Interviewer: The target is the gamma-butyrobetaine hydroxylase-like N-terminal domain-containing protein from Gammaproteobacteria.

Target sequence: MDAPSALRNSRSETVLRLEWADGERQALSHARLRGACPCAQCKAARLRGVIATVDPDVRLERIALQGYGVQLVFSDGHERGIYPWDYLRELGGTP

Starting antibody Fv, numbered sequentially along each chain: VH: EVQLVESGGGLVKPGGSLKLSCAASGFTVGSSRMSWVRQSPEKRLEWVATILSIIGFLYYPDSVKGRFTISRDNAKNTLYLQMSSLRSDDTAIYYCTRNSKYYHYFAYWGQGTILTVSS VL: DIVVTQSPKFMSTSAGDRVSITCKARQDVPYSLNWYQQKPGQSPKLLIYRASNRFTGVPDRFTGSGSGTDFTLTISSVQSEDVADYFCQQNYQGTSTFGAGTKLELK

Modelled complex:
């Protein structure tokens, strides 16, 4: 999966904006991204049926490029998630 | 060849419950984005549930949220829709669908199964 | 919900004619507009995705166009097998709403 043609974090709107090569534009809220963290710890919690309440005020503070995706660092200190481009595109194309 | 075959429809009284099944072949349900879409007797189409392929998040419109649950059994390659607190306006043909990989549009449809909610 | 409005509700035409069906979204939905065909007694089938892309097996006479709020499905030369209901559907930002449908008949 190719990287987006544009990736912009808006702290004031609390959204991560993506534009893909085919012109599709997506906006993912910081809270939604935090709740969808694909790290092993978050996956295990969801599989056990533990519904973690995501702080609606959580902010995406830092983005680190990882070739086939991004590491997202959040204001709650959570930084373990690496979000592949394919994963982000799926999230942005659904409710 | 992608095939989707729904079953489990029938006549149910208001307030009742029913579970629909969708047997899939030609692809893997557990790695696919799957949805249920219903069509009323007036031919109005309405999306009612989605399960994501990657992490299995579940999404519903407000009209069925809290009453309907989408699920899957990967060993049987089968999608389900558990419906409860049924109302007369839930009467419809229910279609199992496979979404496109990235977008919330419905690329493949089964033949549908009929739910009638009537006293 | 993002309301989409189809027109016309009914269309009676002759074989070989060019017909157009429109879909208007009440909000901007860039290219997130799809078209479905439902022949009598059948389930819906995807025709056009992302405004203008024909799905696998869809004849060239079906063309989708538009962006933003205004979208058109055009059938350049109607065939007898095109007698069906046609539905638009928006999927902007993961939402989903369908138009009320357009019934195409031949004279």
């Amino acid at each position: 999966m190719d990287a987006p043609s544009a990736l912009r974090n808006s702290r004031s709107e609390t959204v991560l904006r993506l534009e893909w090569a085919d012109g599709e534009r997506q906006a993912l809220s910081h809270a939604r991204l935090r709740g969808a963290c694909p790290c092993a710890q978050c996956k295990a919690a969801r599989l056990r049926g533990v519904i973690a309440t995501v702080d609606p005020d959580v902010r995406l503070e830092r983005i680190a490029l990882q070739g086939y995706g991004v590491q997202l660092v959040f204001s709650d200190g959570h930084e373990r998630g690496i979000y592949p481009w394919d994963y982000l595109r799926e999230l942005g194309g659904t409710p | 060849e992608v095939q989707l075959v729904e079953s489990g429809g029938g006549l149910v009284k208001p307030g009742g419950s029913l579970k629909l099944s969708c047997a899939a072949s030609g692809f893997t349900v557990g790695s696919s984005r799957m949805s249920w879409v219903r069509q009323s007797p007036e031919k109005r189409l309405e999306w009612v549930a989605t399960i994501l392929s990657i992490i299995g998040f579940l999404y519903y419109p407000d009209s069925v949220k809290g009453r309907f649950t989408i699920s899957r059994d990967n060993a049987k390659n089968t999608l389900y829709l558990q419906m409860s607190s049924l109302r007369s306006d839930d009467t419809a043909i229910y279609y199992c669908t496979r979404n496109s990989k990235y977008y919330h549009y419905f690329a493949y449809w089964g033949q549908g199964t009929i739910l009638t909610v009537s006293s | 919900d993002i309301v989409v409005t189809q027109s016309p509700k009914f269309m009676s035409t002759s074989a070989g004619d060019r017909v157009s069906i429109t879909c208007k979204a009440r909000q901007d939905v860039p290219y997130s507009l799809n078209w479905y065909q439902q022949k009598p007694g059948q389930s819906p089938k995807l025709l056009i995705y992302r405004a203008s892309n024909r799905f696998t097996g869809v004849p060239d006479r079906f063309t989708g166009s538009g962006s933003g709020t205004d979208f058109t499905l055009t059938i350049s030369s109607v065939q007898s097998e095109d007698v069906a209901d046609y539905f638009c559907q928006q999927n902007y930002q993961g939402t989903s709403t369908f138009g009320a449908g357009t019934k195409l008949e031949l004279k």

Designer: All structures and binding outcomes here come from computation, not measurement.

Interviewer: Light-chain G94 only grazes target G92 through P95. After G94->I, how well does this binder bind?

Designer: About as well as before, by prediction, so the start remains the running best. Isoleucine rests against target P95, but heavy-chain contacts rearrange, with losses that may offset the gains.

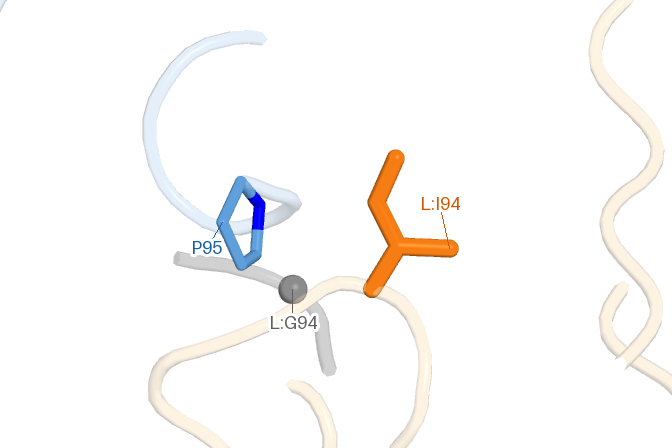
Light-chain G94->I near target P95, with the old binder laid onto the new pose, the old side chain gray, the new orange and target residues blue. Throughout, dashed lines are the polar contacts of just the one model drawn; the text follows the consensus of the predictions, so the two can differ.

Interviewer: Heavy-chain I55 lies against target Y87. If the running best acquires I55->V, which way does binding move?

Designer: Downward, the prediction says, so isoleucine stays. Valine may be too short to reach that ring, but there is no reliable pose to check.

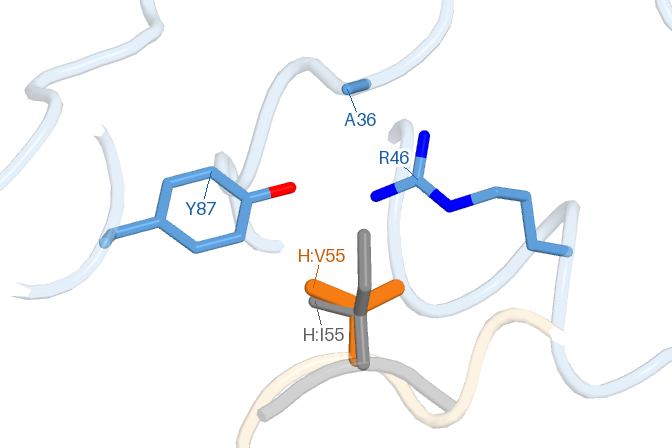
Heavy-chain I55->V with target A36, R46 and Y87.

Interviewer: In the same loop, CDR-H2, S53 hydrogen-bonds to target E90, I54 touches target Y87 and E90, and Y59 meets target P95. Should heavy-chain S53->N + I54->Y + Y59->M improve the binder?

Designer: No, expect a decline. The variant cannot be placed with confidence, and no single substitution can take the blame.

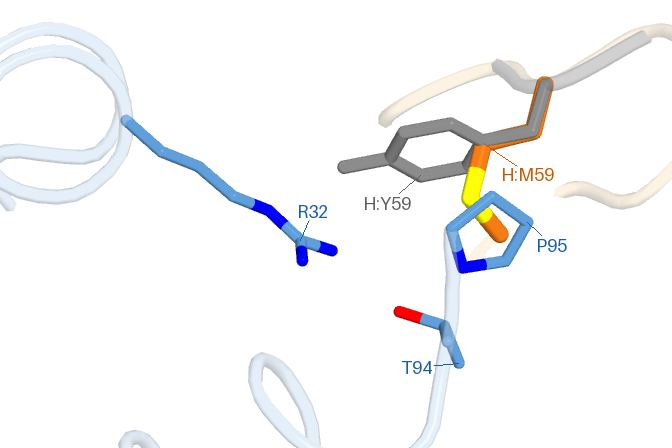
Heavy-chain Y59->M, laid onto the earlier pose, with target R32, T94 and P95.

Interviewer: How is binding after heavy-chain I54->S alone, replacing that isoleucine against target Y87 and E90?

Designer: It is predicted to be better, and this becomes the running best. Serine makes no lasting target contact, so the contacts don't explain the gain. A small polar residue may simply suit the loop.

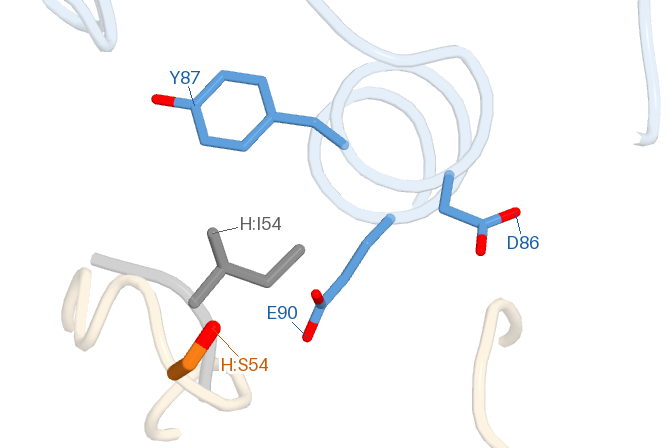
Heavy-chain I54->S with target D86, Y87 and E90.

Interviewer: Heavy-chain H104, in CDR-H3, brushes target G93. Where would H104->Y move binding?

Designer: Probably nowhere; the prediction is flat, and histidine stays. Tyrosine contacts target E90 and G93 and hydrogen-bonds to the E90 backbone. However, heavy-chain Y102 loses its hold on target D86, which may cancel the benefit.

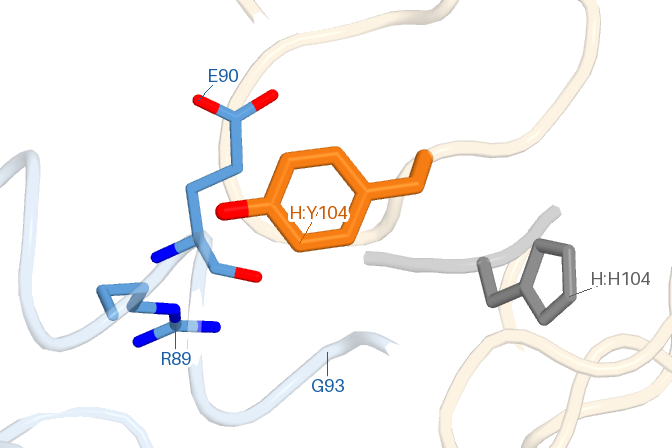
Heavy-chain H104->Y with target R89, E90 and G93.

Interviewer: Light-chain G94, in CDR-L3, still skims target G92 through P95. Should we expect improvement from G94->D?

Designer: No, expect a large decline, with no dependable pose. Since isoleucine is tolerated here, charge is a likelier problem than size: aspartate may have to shed water without finding a good partner.

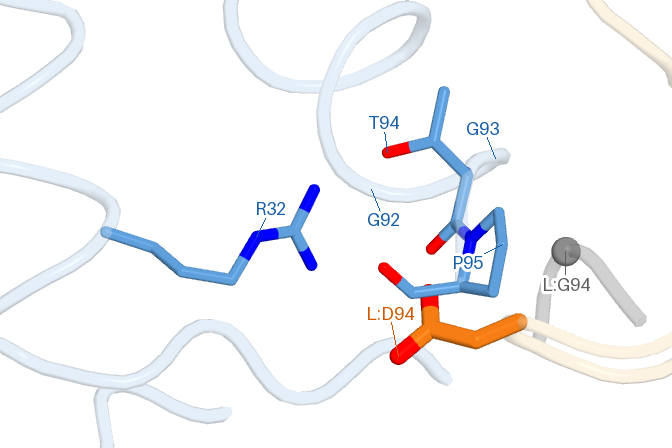
Light-chain G94->D, laid onto the earlier pose, with target R32 and G92 through P95.

Interviewer: Light-chain S32, in CDR-L1, hydrogen-bonds to target E24. How does the binder fare after S32->R?

Designer: Predicted binding is about the same, so serine stays. Arginine forms a salt bridge with target E24 and a hydrogen bond to the target R25 backbone. Contacts elsewhere come and go, perhaps leaving an even trade.

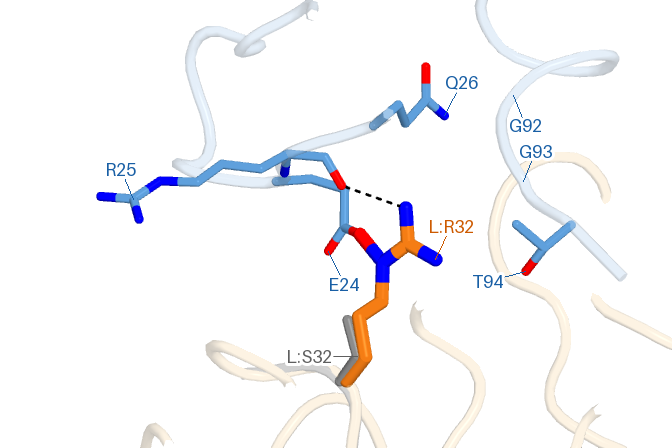
Light-chain S32->R near target E24, R25 and Q26, with the old binder laid onto the new pose.

Interviewer: Heavy-chain I55 touches target Y87, and heavy-chain F57 lies against target A36, R46 and L91. Which direction would I55->Q + F57->P take binding?

Designer: Upward, by prediction, and both join the running best. Glutamine makes only glancing contacts, while proline meets target A36 and R46. The pose shifts, and heavy-chain R33, K101 and H104 gain contacts with target E90. That reseating may be the benefit, though the credit belongs to the pair.

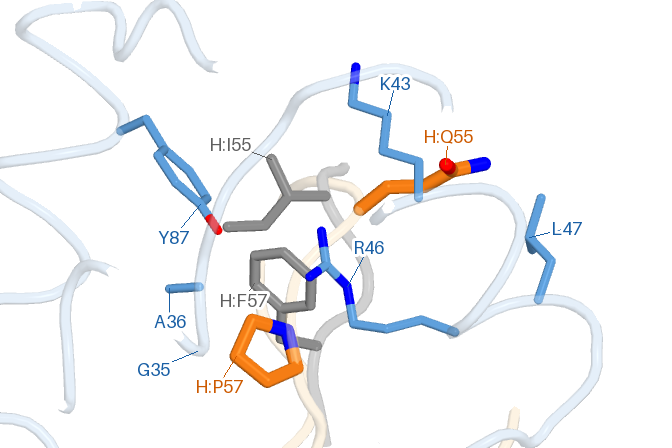
Heavy-chain I55->Q + F57->P near target A36, K43, R46, L47 and Y87, with the old binder laid onto the new pose.

Interviewer: Take heavy-chain K101->F + light-chain G94->T + light-chain T95->L. The lysine pairs with target D86 and touches target E90, the glycine now shares a backbone hydrogen bond with target T94, and the threonine grazes target T94 and P95. Should the binder improve?

Designer: No, a steep decline is expected, and no trustworthy pose emerges. Phenylalanine cannot keep the salt bridge, which is one plausible cost, but the light-chain substitutions could matter too.

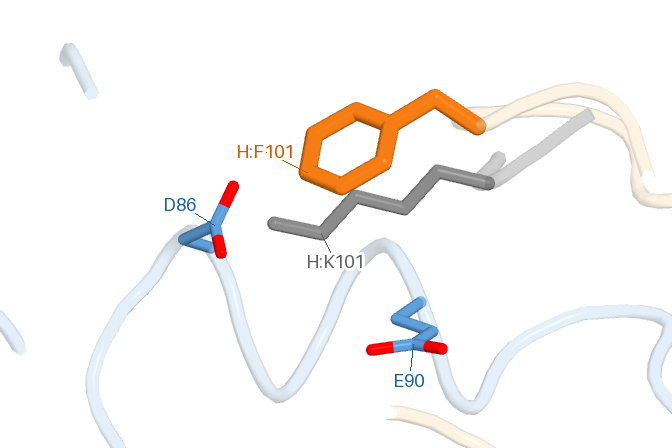
Heavy-chain K101->F, laid onto the earlier pose, with target D86 and E90.

Interviewer: How well does it bind after heavy-chain S53->K + light-chain R50->N + light-chain G94->H? The serine hydrogen-bonds to target E90, the arginine forms a salt bridge with target E24, and the glycine bonds to the target T94 backbone.

Designer: Far less well, according to the prediction, and its placement is uncertain. Disturbing several polar anchors together may be responsible, but their effects cannot be separated.

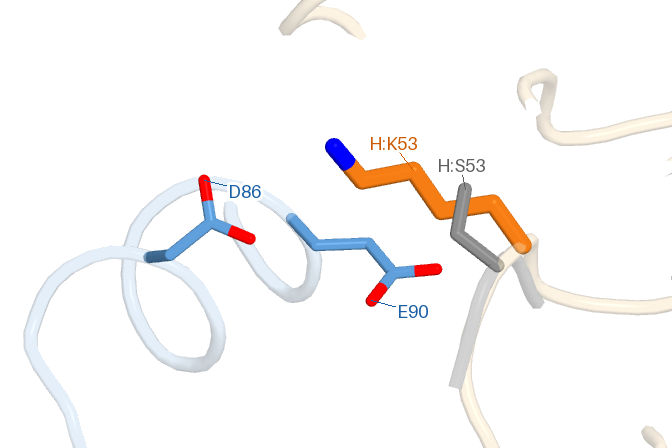
Heavy-chain S53->K with target D86 and E90.

Interviewer: Heavy-chain A107, in CDR-H3, has no stable contact with the target. Which way would A107->D send binding?

Designer: Sharply downward, by prediction. Aspartate makes no stable contact either, so the interface offers no explanation. A charge near the loop's base might disturb its shape or the pairing of the two chains.

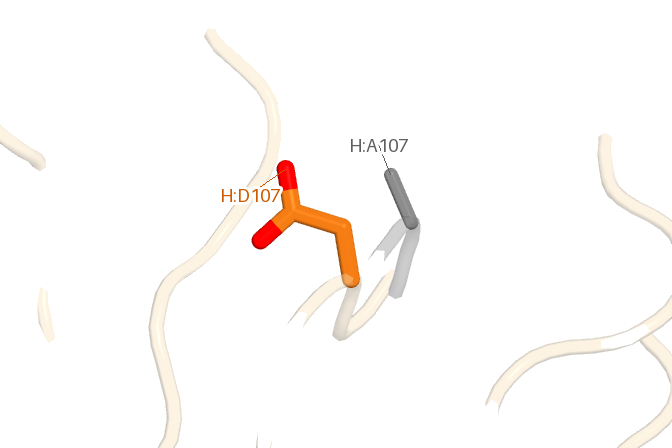
Heavy-chain A107->D, with no target residue close enough to draw.

Interviewer: Heavy-chain G56 lightly touches target R46 and Y87. Should G56->D help?

Designer: No, expect weaker binding. Aspartate settles against target L47 without pairing with target R46, and heavy-chain K101 and H104 lose contacts with target E90. Glycine's backbone freedom may help CDR-H2 seat the binder.

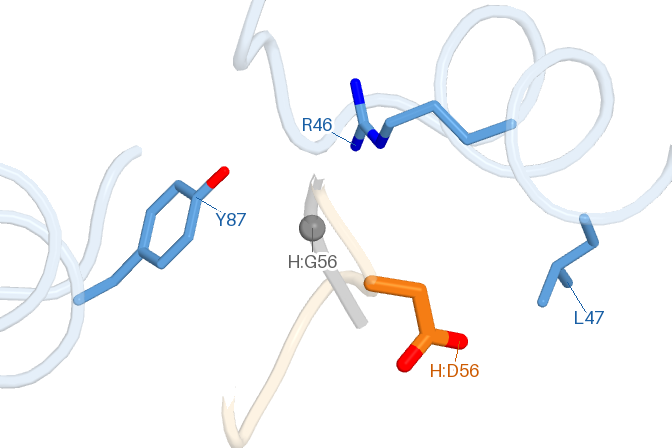
Heavy-chain G56->D with target R46, L47 and Y87.

Interviewer: Consider heavy-chain S54->T + heavy-chain Y102->F + light-chain G94->L. The serine skims target Y87 and E90, the tyrosine hydrogen-bonds to target D86 and lies against D86, R89 and E90, and the glycine bonds to target T94. How does this variant bind?

Designer: Less well, it is predicted. Threonine contacts target Y87, and phenylalanine keeps the ring contacts and adds target M1, while leucine only brushes target R32 and T94. The lost hydrogen bonds may outweigh the added packing, though no substitution is isolated.

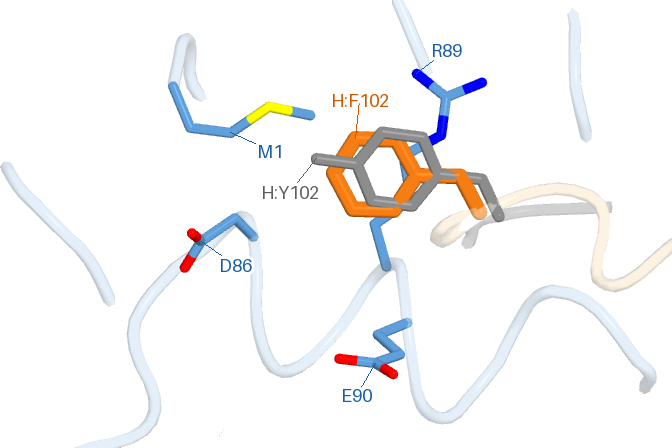
Heavy-chain Y102->F with target M1, D86, R89 and E90.

Interviewer: Suppose the running best acquires heavy-chain H104->G + light-chain Y31->F + light-chain S96->T. The histidine now hydrogen-bonds to the target backbone at E90, G93 and T94, while the other two lack steady contacts. Where does binding go?

Designer: It is expected to rise, and all three are carried forward. Glycine hardly touches the target, phenylalanine has no lasting contact, and threonine meets target P95. Heavy-chain R33 trades its salt bridge with target E90 for hydrogen bonds to the target G93 and P95 backbone. Together, the substitutions may let the target's tail settle between the chains.

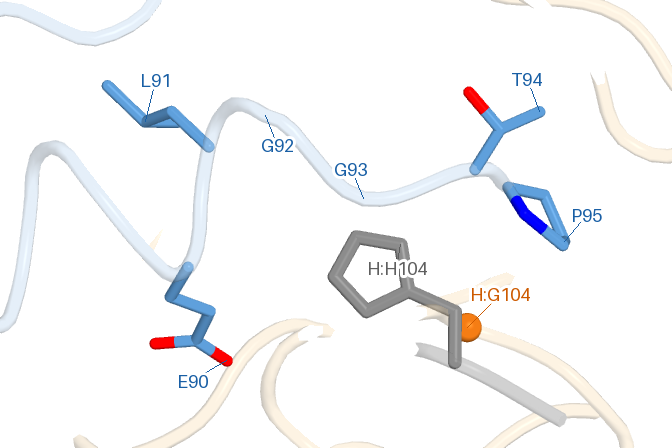
Heavy-chain H104->G with target E90 through P95.

Interviewer: Should we expect a gain from heavy-chain S53->G + Y59->K + Y105->W? At present these residues respectively hydrogen-bond to target E90, lean on target R32 and graze target T94.

Designer: No, expect a decline. Glycine keeps only the backbone bond to target E90, lysine puts positive charge beside target R32, and tryptophan still makes little contact. The missing hydroxyl and the repulsion are both plausible costs.

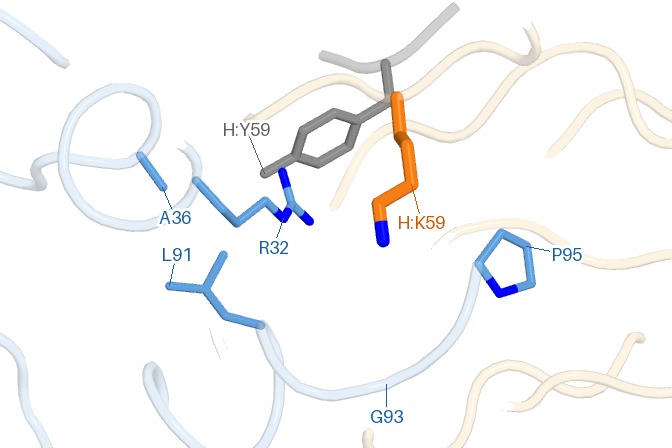
Heavy-chain Y59->K with target R32, A36, L91, G93 and P95.

Interviewer: Heavy-chain G30, in CDR-H1, makes no persistent target contact. How is binding after G30->S?

Designer: Computed to be much as before, so glycine stays. Serine doesn't engage the target either, which probably explains the indifference.

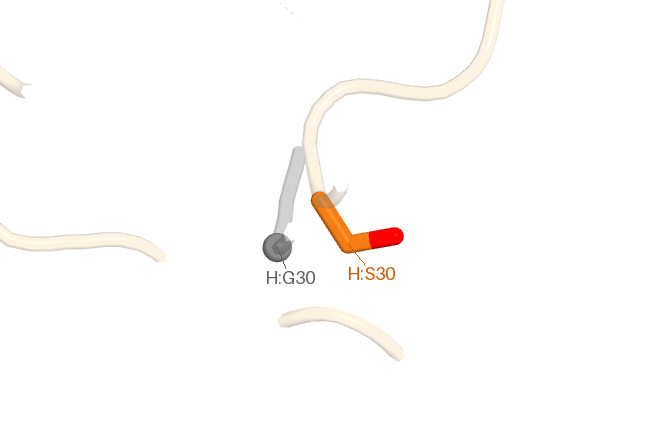
Heavy-chain G30->S, with no target residue near enough to show.

Interviewer: Heavy-chain R33 hydrogen-bonds to the target backbone at E90, G93 and P95, but sits near the like charge of target R32. Which direction would R33->P move binding?

Designer: Downward, in the prediction. Proline touches target E90 but cannot donate those hydrogen bonds, and light-chain N91 loses its bond to the target T94 backbone. Arginine's network seems worth more than relief from the repulsion.

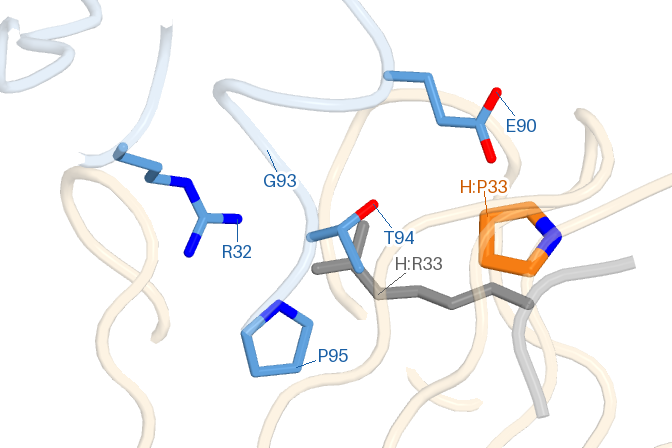
Heavy-chain R33->P with target R32, E90, G93, T94 and P95.

Interviewer: Which design is best overall?

Designer: The one carrying heavy-chain I54->S + I55->Q + F57->P + H104->G and light-chain Y31->F + S96->T. It is predicted to bind far better than the start, with a confidently modelled interface.

Its sequence: VH: EVQLVESGGGLVKPGGSLKLSCAASGFTVGSSRMSWVRQSPEKRLEWVATILSSQGPLYYPDSVKGRFTISRDNAKNTLYLQMSSLRSDDTAIYYCTRNSKYYGYFAYWGQGTILTVSS VL: DIVVTQSPKFMSTSAGDRVSITCKARQDVPFSLNWYQQKPGQSPKLLIYRASNRFTGVPDRFTGSGSGTDFTLTISSVQSEDVADYFCQQNYQGTTTFGAGTKLELK

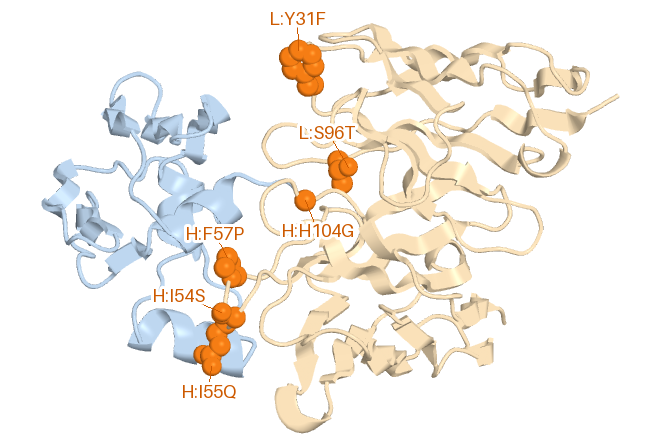
The whole final complex, with the target pale blue, the binder pale orange and side chains that differ from the start as orange spheres.

Interviewer: What does this target want from a binder?

Designer: The predictions favor hydrogen-bond donors and positive charges facing its acidic residues: heavy-chain S53 at target E90, heavy-chain K101 and Y102 at target D86, and light-chain R50 at target E24. Tyrosines at heavy-chain 102 and 103 supply both ring packing and hydrogen bonds around target D86 and R89.

For the target's tail, G93 through P95, they favor backbone hydrogen bonds from heavy-chain R33 and light-chain N91, with heavy-chain W47, T50 and F106 and light-chain T96 offering nonpolar surface to the proline. They also favor a small serine at heavy-chain 54. Heavy-chain Q55, P57 and G104 are supported only within their combinations.

They argue against aspartate at light-chain 94 or heavy-chain 56 and 107, valine at heavy-chain 55 and proline at heavy-chain 33. Less certainly, they discourage replacing the polar anchors or adding lysine beside target R32. A bigger side chain with new contacts of its own brings no predicted gain in several variants where existing contacts give way.